# Shaping a minibinder for the copper chaperone PCu(A)C

The target is PCu(A)C, a copper chaperone from Sandarakinorhabdus. Its site consists mostly of beta strands, with exposed methionines among polar and charged residues.

Target sequence: MKTLAFAALLGLPAMAAAHDYGVGPIHIDHPVIRVASPASKTGAGYMVIRNRGGVADRLVAVVTDAANRSDLHGTVAQGQVMQMRSAAGGVALPPGGSVAFAPGGLHVMFIGLKAPVPAGRMIKARLTFARAGSVDVMFKAETAASVHQH

Starting sequence of the 74-residue binder: PEKFIFEFDLEPGNRLKKVSASVHRPIPLKVEAKIIGDNKAEVTVPDEVKNGEIVEVFYLDGDIPKFGSFKVRK

In silico complex, binder last:
Amino acid sequence: MKTLAFAALLGLPAMAAAHDYGVGPIHIDHPVIRVASPASKTGAGYMVIRNRGGVADRLVAVVTDAANRSDLHGTVAQGQVMQMRSAAGGVALPPGGSVAFAPGGLHVMFIGLKAPVPAGRMIKARLTFARAGSVDVMFKAETAASVHQH
Amino acid sequence: PEKFIFEFDLEPGNRLKKVSASVHRPIPLKVEAKIIGDNKAEVTVPDEVKNGEIVEVFYLDGDIPKFGSFKVRK
């Protein structure tokens, strides 16, 4: 009599992905790219950058082969006027602080995307910090969220 | 409806050639946007747009397509 015993594998822990990205004291969380459609030539990069060090730093550049150009850009309210501005001189990272790139605020503006960006596509970019140096990150194209009706 | 004035940092020598805006939703809600100066536009947000919703603004800086967004506060 032959018994096939299935060893029940106790559930593997959901492996949290290795923390997103880092260079020295700088930590970059969850870089994503958003496009209005997969064929769009302009995309918005979002992320959270944390400076865990005791010295100020600055994000000075984002460069990718996937686009003709990448700018640091943001929207700033000043009274009743909304200003669409490039972040001249880069984005400051105070000691121990964090800076969010999010809708309505700061973003990486990818100009002249060279190929379609469907959901799940990875866009490799090099971030350069004035003190910490450079690190390569992958901006992941987000799936468009739908309104869930109940 | 509420009107928002936008000023744009443009490349040297460029003018705003086109502007459009929509509320970021699974089905985007197009909202009125019009050029009112070389680097200025007016976006009119209807009253049904809720506090905290994101309005996406698309524009041509000369011939360069660019993007920004803002969060509605009421």
């Amino acid at each position: 009599m032959k018994t096939l015993a299935f060893a029940a594998l106790l559930g593997l822990p959901a492996m949290a992905a290795a923390h997103d990205y880092g260079v020295g004291p700088i930590h970059i969380d969850h870089p994503v790219i958003r496009v209005a459609s997969p064929a769009s030539k302009t995309g918005a990069g979002y992320m959270v950058i944390r400076n865990r060090g005791g010295v100020a730093d600055r994000l000075v550049a984002v460069v990718t082969d996937a686009a003709n150009r990448s700018d640091l850009h943001g929207t700033v309210a000043q009274g009743q006027v909304m200003q669409m501005r490039s972040a001249a001189g880069g984005v400051a990272l105070p000691p121990g602080g964090s800076v969010a790139f999010a809708p309505g605020g700061l973003h990486v503006m990818f100009i002249g995307l060279k190929a379609p960006v469907p959901a799940g596509r990875m866009i490799k970019a090099r971030l350069t910090f004035a003190r910490a140096g450079s690190v390569d990150v992958m901006f992941k194209a987000e799936t468009a969220a739908s309104v869930h009706q109940h | 409806p509420e009107k928002f004035i936008f000023e744009f940092d443009l490349e040297p020598g460029n003018r705003l050639k086109k502007v459009s805006a929509s509320v970021h939703r699974p089905i985007p809600l197009k909202v009125e946007a019009k050029i009112i100066g070389d680097n200025k536009a007016e976006v009119t947000v209807p009253d049904e747009v809720k506090n905290g919703e994101i309005v996406e603004v698309f524009y041509l800086d000369g011939d360069i397509p660019k993007f920004g967004s803002f969060k509605v506060r009421k």

Binder strand 1 pairs with the target backbone at Met82 and Met84. Strand 6 lies across target Thr42, Ala44, His107, Met109 and Ile111, while strand 5 and a loop meet target Arg34.

All structures, and all verdicts on whether binding rises, falls or holds, are computed rather than measured. Each step modifies the parent sequence, the best design so far, and only improvements are carried forward.

## The paired strand and the surrounding surface

If binder substitutions Ile5Trp and Phe8Tyr were adopted together, would they be worth keeping?

Prediction: No, binding declines. Binder residue 5 shifts from target Val81 to Gln80, while residue 8 still touches Met84. New contacts form along strand 1, but others fade on strands 5 and 6, perhaps outweighing them. Neither substitution can be blamed individually.

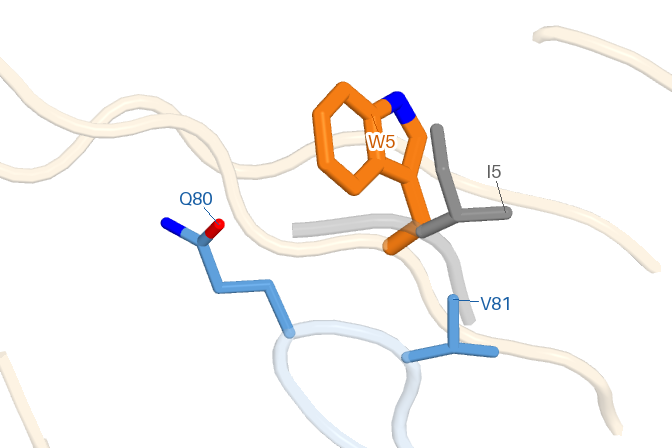
Ile5Trp beside target Gln80 and Val81, with the old side chain gray, the new one orange and target residues blue. These views use one predicted model apiece and draw its polar contacts as dashes; only those that persist from model to model count as bonds in the text.

Is the binder's Lys66Ile variant an improvement on the parent sequence?

Prediction: No, a large step backward. Lys66 rests against target Met109 and Ile111, despite the nearby positive charge of Arg69. With the shorter, branched isoleucine, the binder cannot be placed reliably.

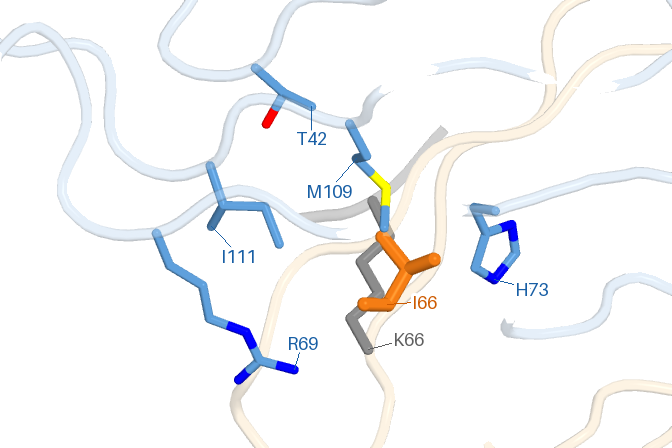
Lys66Ile with target Arg69, Met109 and Ile111.

In which direction do binder substitutions Pro26Phe and Glu56Asp shift affinity?

Prediction: Downward; affinity likely drops. Loop residue 26 makes no lasting target contact in either form. Asp56 keeps the salt bridge to target Arg34, but binder His24 loses its hydrogen bond to that arginine. Either the shorter acid or an altered loop could be responsible.

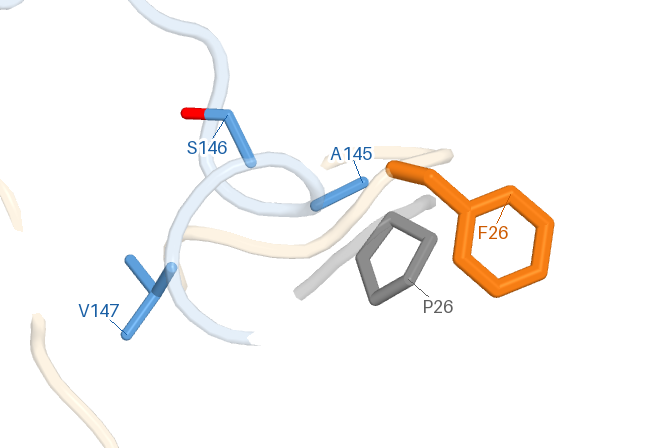
Pro26Phe near target Ala145, Ser146 and Val147.

Would Phe70Arg be worth keeping in the binder?

Prediction: No, binding declines sharply. Both side chains touch target Met82, but a charged group probably suits that nonpolar neighbor less than a ring does. Binder Asp9 and Tyr59 also lose their respective contacts with target Arg85 and His73.

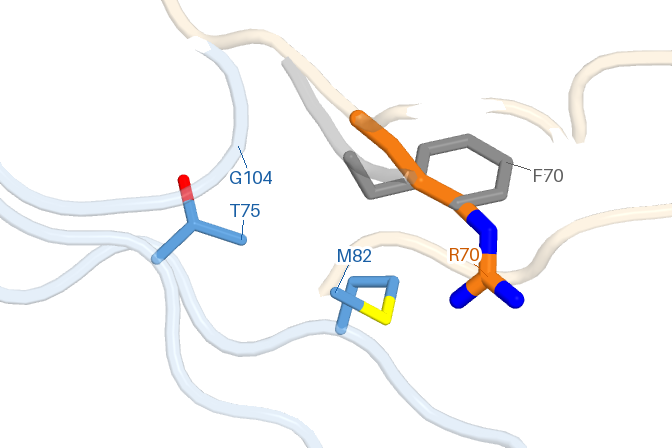
Phe70Arg with target Thr75, Met82 and Gly104.

## Along binder strand 6

Does the binder substitution Ser69Asn improve on the parent sequence?

Prediction: No, a step backward. Asparagine preserves the hydrogen bonds to target Thr75 and Gly104, adds another to Tyr46 and touches Pro103. However, binder Tyr59 loses its bond to target His73. Despite the added contacts, the larger side chain may fit less comfortably.

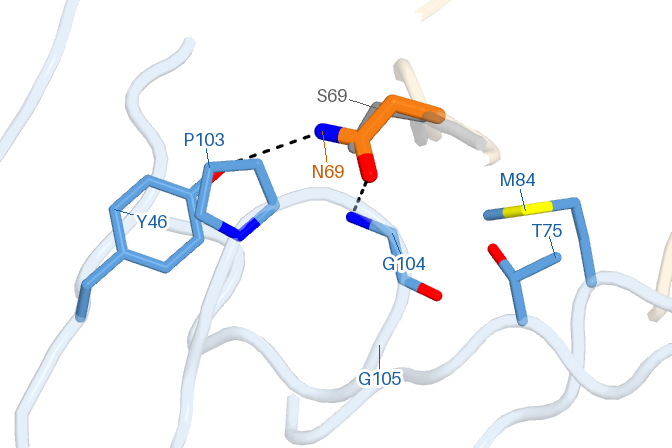
Ser69Asn among target Tyr46, Thr75, Pro103 and Gly104.

Which way does Lys66Glu move the binder's affinity?

Prediction: Downward; affinity likely drops steeply. Glutamate could in principle attract target Arg69, yet no dependable bound arrangement emerges. Together with the isoleucine result, this suggests that lysine's long reach across target Met109 and Ile111 matters more than the nearby like charge.

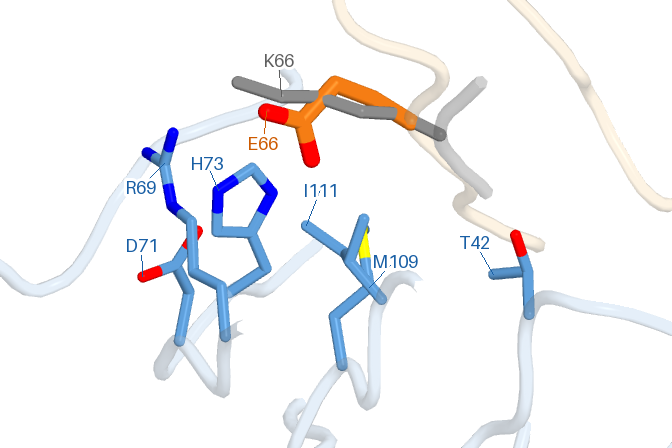
Lys66Glu with target Arg69, Asp71, Met109 and Ile111.

Would the binder benefit from adopting Phe67Leu and Ser69Leu together?

Prediction: No, binding declines greatly. Side chain 67 moves from target Ala44 and His107 to Thr42 and Gly43. Leu69 touches target Pro103 but, lacking a hydroxyl, gives up the hydrogen bond to Gly104. This step cannot separate the two effects.

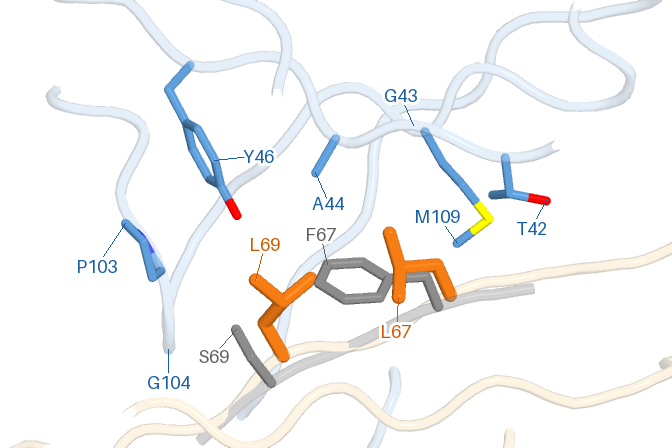
Phe67Leu and Ser69Leu with target Thr42, Gly43, Ala44, Pro103 and Gly104.

Is the binder with Pro65Ser better than the parent sequence?

Prediction: No, roughly equal. Residue 65 bonds to target Thr42 through its backbone, which serine can do too. Neighboring binder side chains lose contact with target Ile111 and His107 at little apparent cost. Proline stays.

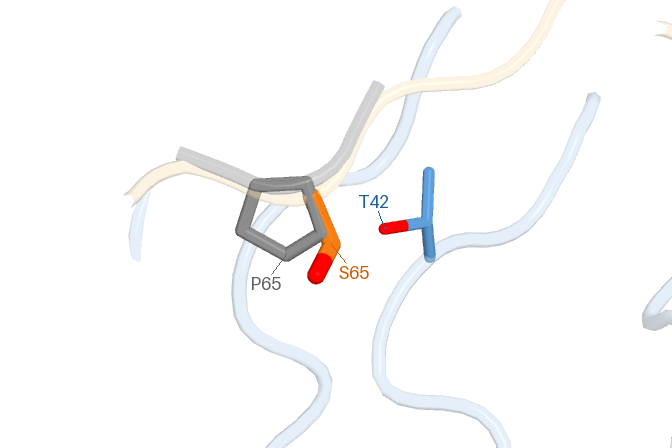
Pro65Ser beside target Thr42.

In which direction does the binder substitution Phe67Met shift affinity?

Prediction: Upward; affinity likely rises. Methionine keeps the contact with target Ala44 and the backbone bond to His107, and also reaches Thr42, Gly43 and Met109. A flexible chain may follow this surface better than a rigid ring. Although binder Glu56 loses its salt bridge to target Arg34, Met67 joins the parent sequence.

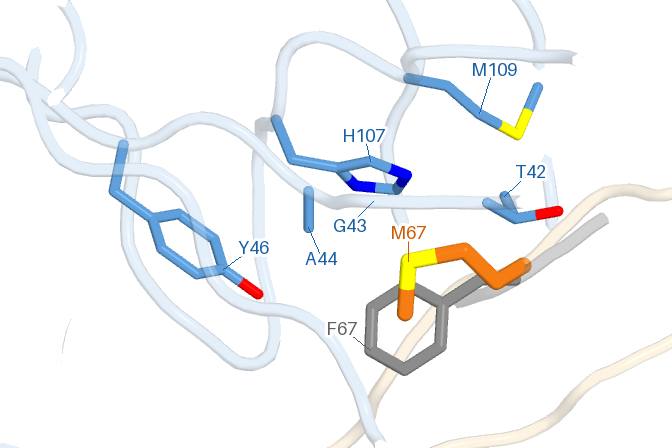
Phe67Met with target Thr42, Gly43, Ala44, His107 and Met109.

## The loop facing target Arg34 and the binder's strands

If His24Asn were adopted in the binder, would it be worth keeping?

Prediction: Yes, binding improves. In the current parent, His24 leans against target Arg34 and Val147. Asparagine instead hydrogen-bonds to Arg34, and the salt bridge from binder Glu56 returns, suggesting a better arrangement around the arginine. Some contacts elsewhere fade, including binder Met67's with target Met109. Asn24 is carried forward.

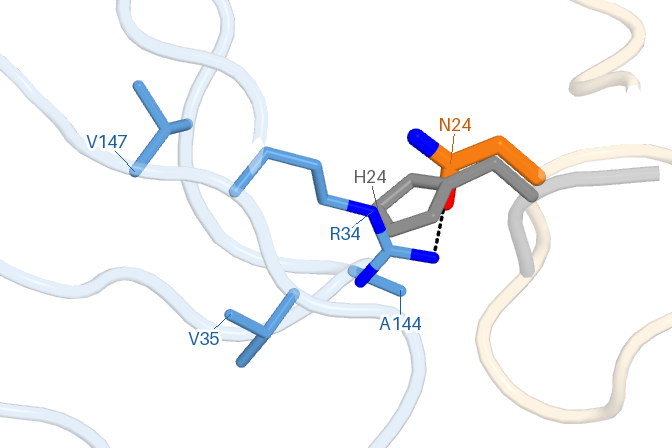
His24Asn near target Arg34 and Val147.

Do binder substitutions Val57Ile and Met67Leu together improve on the parent sequence?

Prediction: No, roughly equal. Ile57 still touches target Met84, and Leu67 covers target Thr42, Gly43 and Ala44 as methionine does. Neither is retained, but leucine's apparent acceptability here points toward Ser69Leu as the likelier problem in the earlier pair.

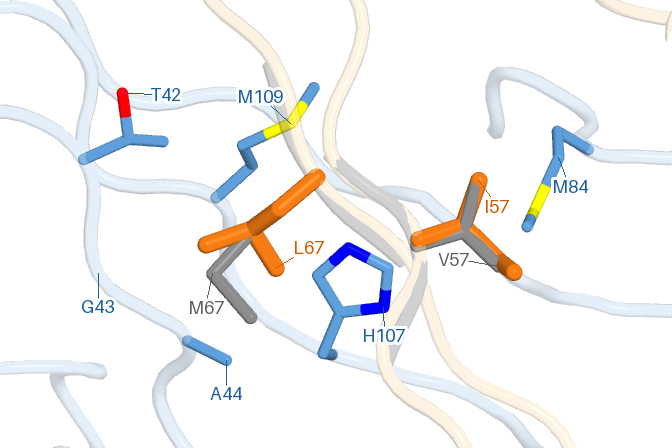
Val57Ile and Met67Leu with target Thr42, Gly43, Ala44 and Met84.

Which way does Glu7Ile shift the binder's affinity?

Prediction: Neither way; affinity is likely unchanged. Both residues touch target Val81 and pair with the backbone of Met82 and Met84. Binder Glu2 and Phe4 gain contacts while Ile5 and Val57 lose some, possibly an even trade. The parent sequence stands.

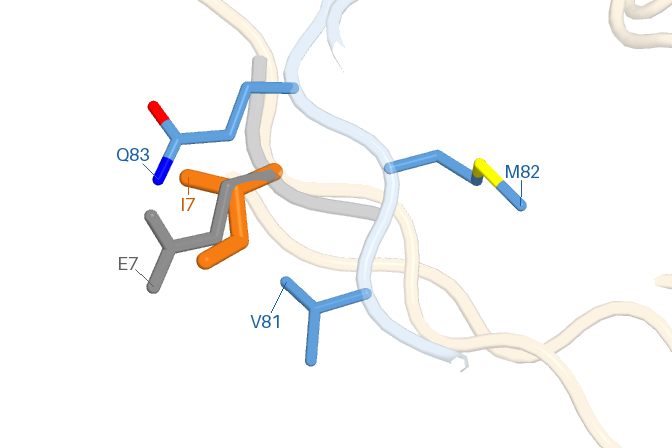
Glu7Ile beside target Val81, Met82 and Gln83.

Would Tyr59Thr be a useful substitution in the binder?

Prediction: No, binding declines sharply. Tyrosine only grazes target His73 and Met84, and threonine makes no persistent contact. Farther away, binder Phe8 and Asp9 lose their hold on target Met84, and binder Glu11 its salt bridge to target Arg69. The ring may therefore support the interface indirectly.

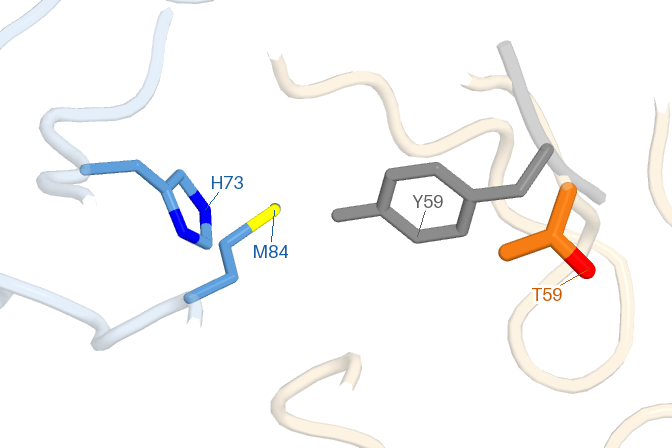
Tyr59Thr near target His73 and Met84.

Is the binder's Asn24Met variant an improvement?

Prediction: No, roughly equal. Methionine exchanges the hydrogen bond to target Arg34 for close contact with Arg34, Pro103 and Val147, so that bond appears replaceable. Asparagine stays.

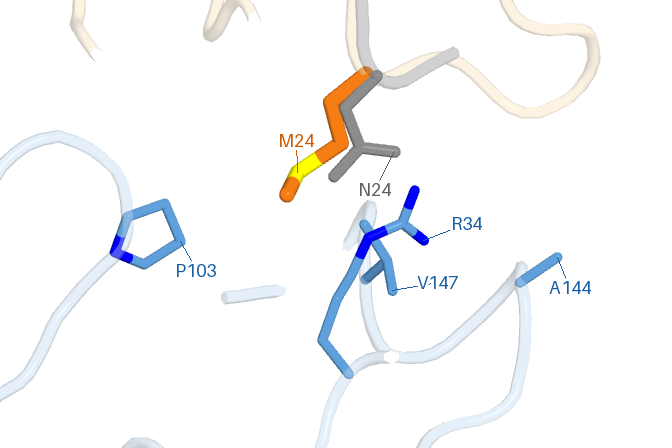
Asn24Met with target Arg34, Pro103 and Val147.

In which direction does Ser69Phe move the binder's affinity?

Prediction: Downward; affinity likely drops a long way. The ring reaches target Ala44, Tyr46 and His107, and the backbone bond to Thr75 survives, but the bond to Gly104 disappears. Since asparagine keeps that bond and still fares worse than serine, size probably matters too.

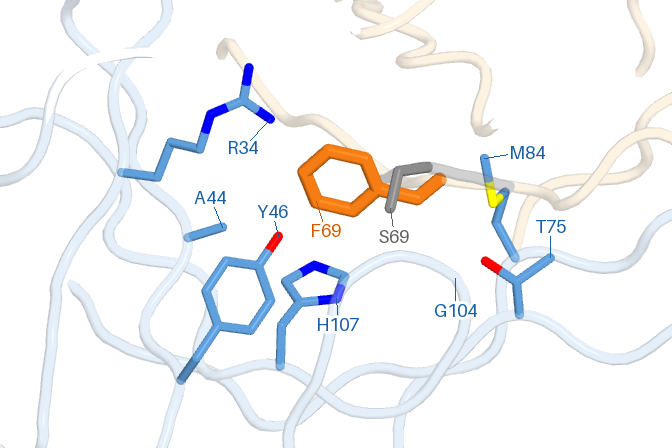
Ser69Phe among target Ala44, Tyr46, Thr75, Gly104 and His107.

## Side chains of binder strand 1

If Glu2Thr were adopted in the binder, would it be worth keeping?

Prediction: Not especially; binding barely changes. Neither residue engages the target consistently in this background, and glutamate stays.

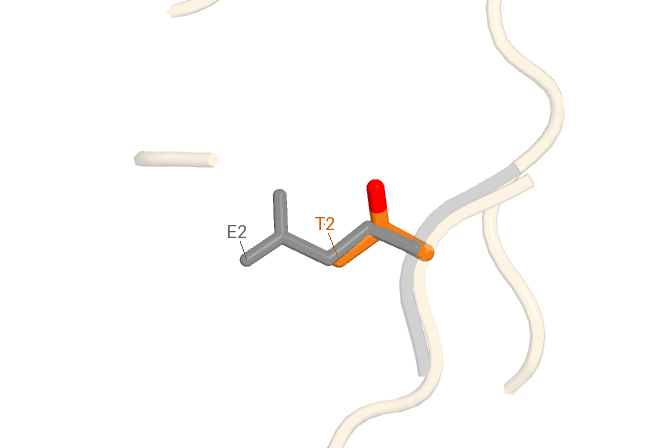
Glu2Thr, with no target residue near enough to draw.

Do binder substitutions Phe6Val and Glu7Ile together improve on the parent sequence?

Prediction: Yes, an improvement. Val6 keeps contact with target Met84 but leaves Met82, which binder Phe4 now touches. Ile7 lies against target Gln83 as well as Val81, and binder Glu2 bonds to target Gln80. Glu7Ile alone is neutral, so the gain probably comes from valine or from the combination. Both are carried forward.

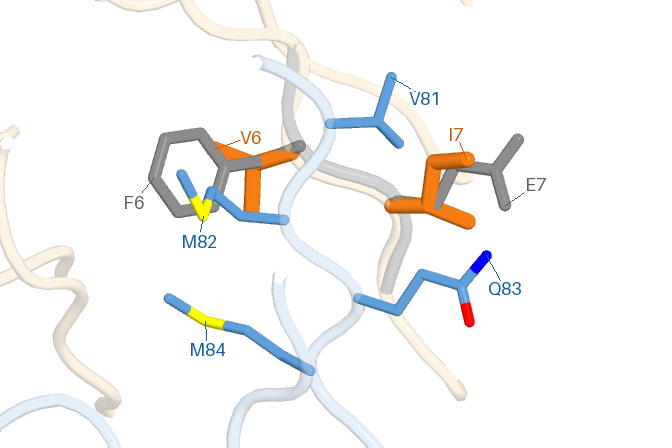
Phe6Val and Glu7Ile along target Val81, Met82, Gln83 and Met84.

Which way does the binder substitution Phe8Met shift affinity?

Prediction: Neither way; affinity is likely unchanged. Phenylalanine sits against target Met84, whereas methionine only brushes it. The contacts do not explain why this costs so little. Phe8 stays.

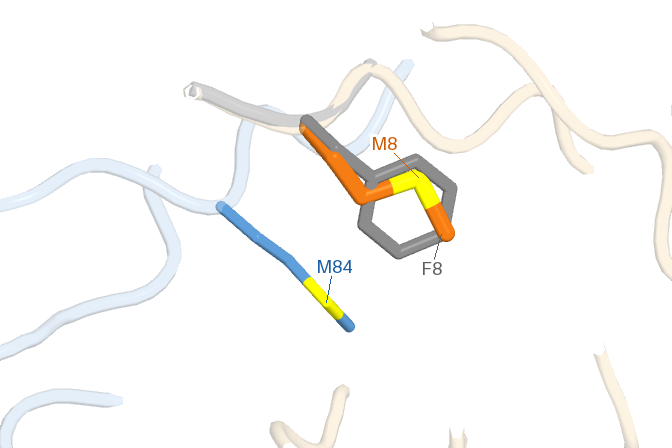
Phe8Met beside target Met84.

## The whole interface

The best design carries Phe6Val, Glu7Ile, His24Asn and Phe67Met. It is predicted to bind far better than the starting sequence, with a confidently modelled interface.

Its sequence: PEKFIVIFDLEPGNRLKKVSASVNRPIPLKVEAKIIGDNKAEVTVPDEVKNGEIVEVFYLDGDIPKMGSFKVRK

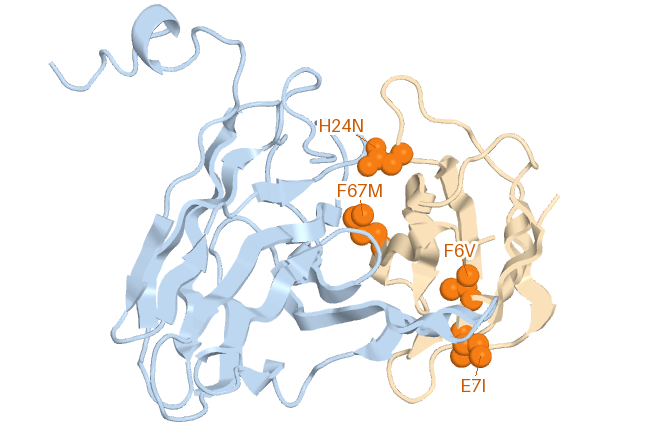
The final complex, with the target pale blue, the binder pale orange and side chains that differ from the start as orange spheres.

The predictions favor a binder whose strand 1 pairs with the backbone of target Gln80, Met82 and Met84, with the branched, nonpolar Val6 and Ile7 together. On strand 6, they favor a long lysine at 66, a flexible nonpolar residue such as methionine at 67, a small serine at 69 and phenylalanine over arginine at 70. Near target Arg34, asparagine or methionine suits binder position 24, alongside Glu56. Binder Tyr59 is worth preserving despite its light contact, while positions 2, 8 and 65 each tolerate the single substitution tried.

They disfavor isoleucine or glutamate at binder position 66, added bulk at 69, a positive charge at 70, and trading the ring at 59 for threonine.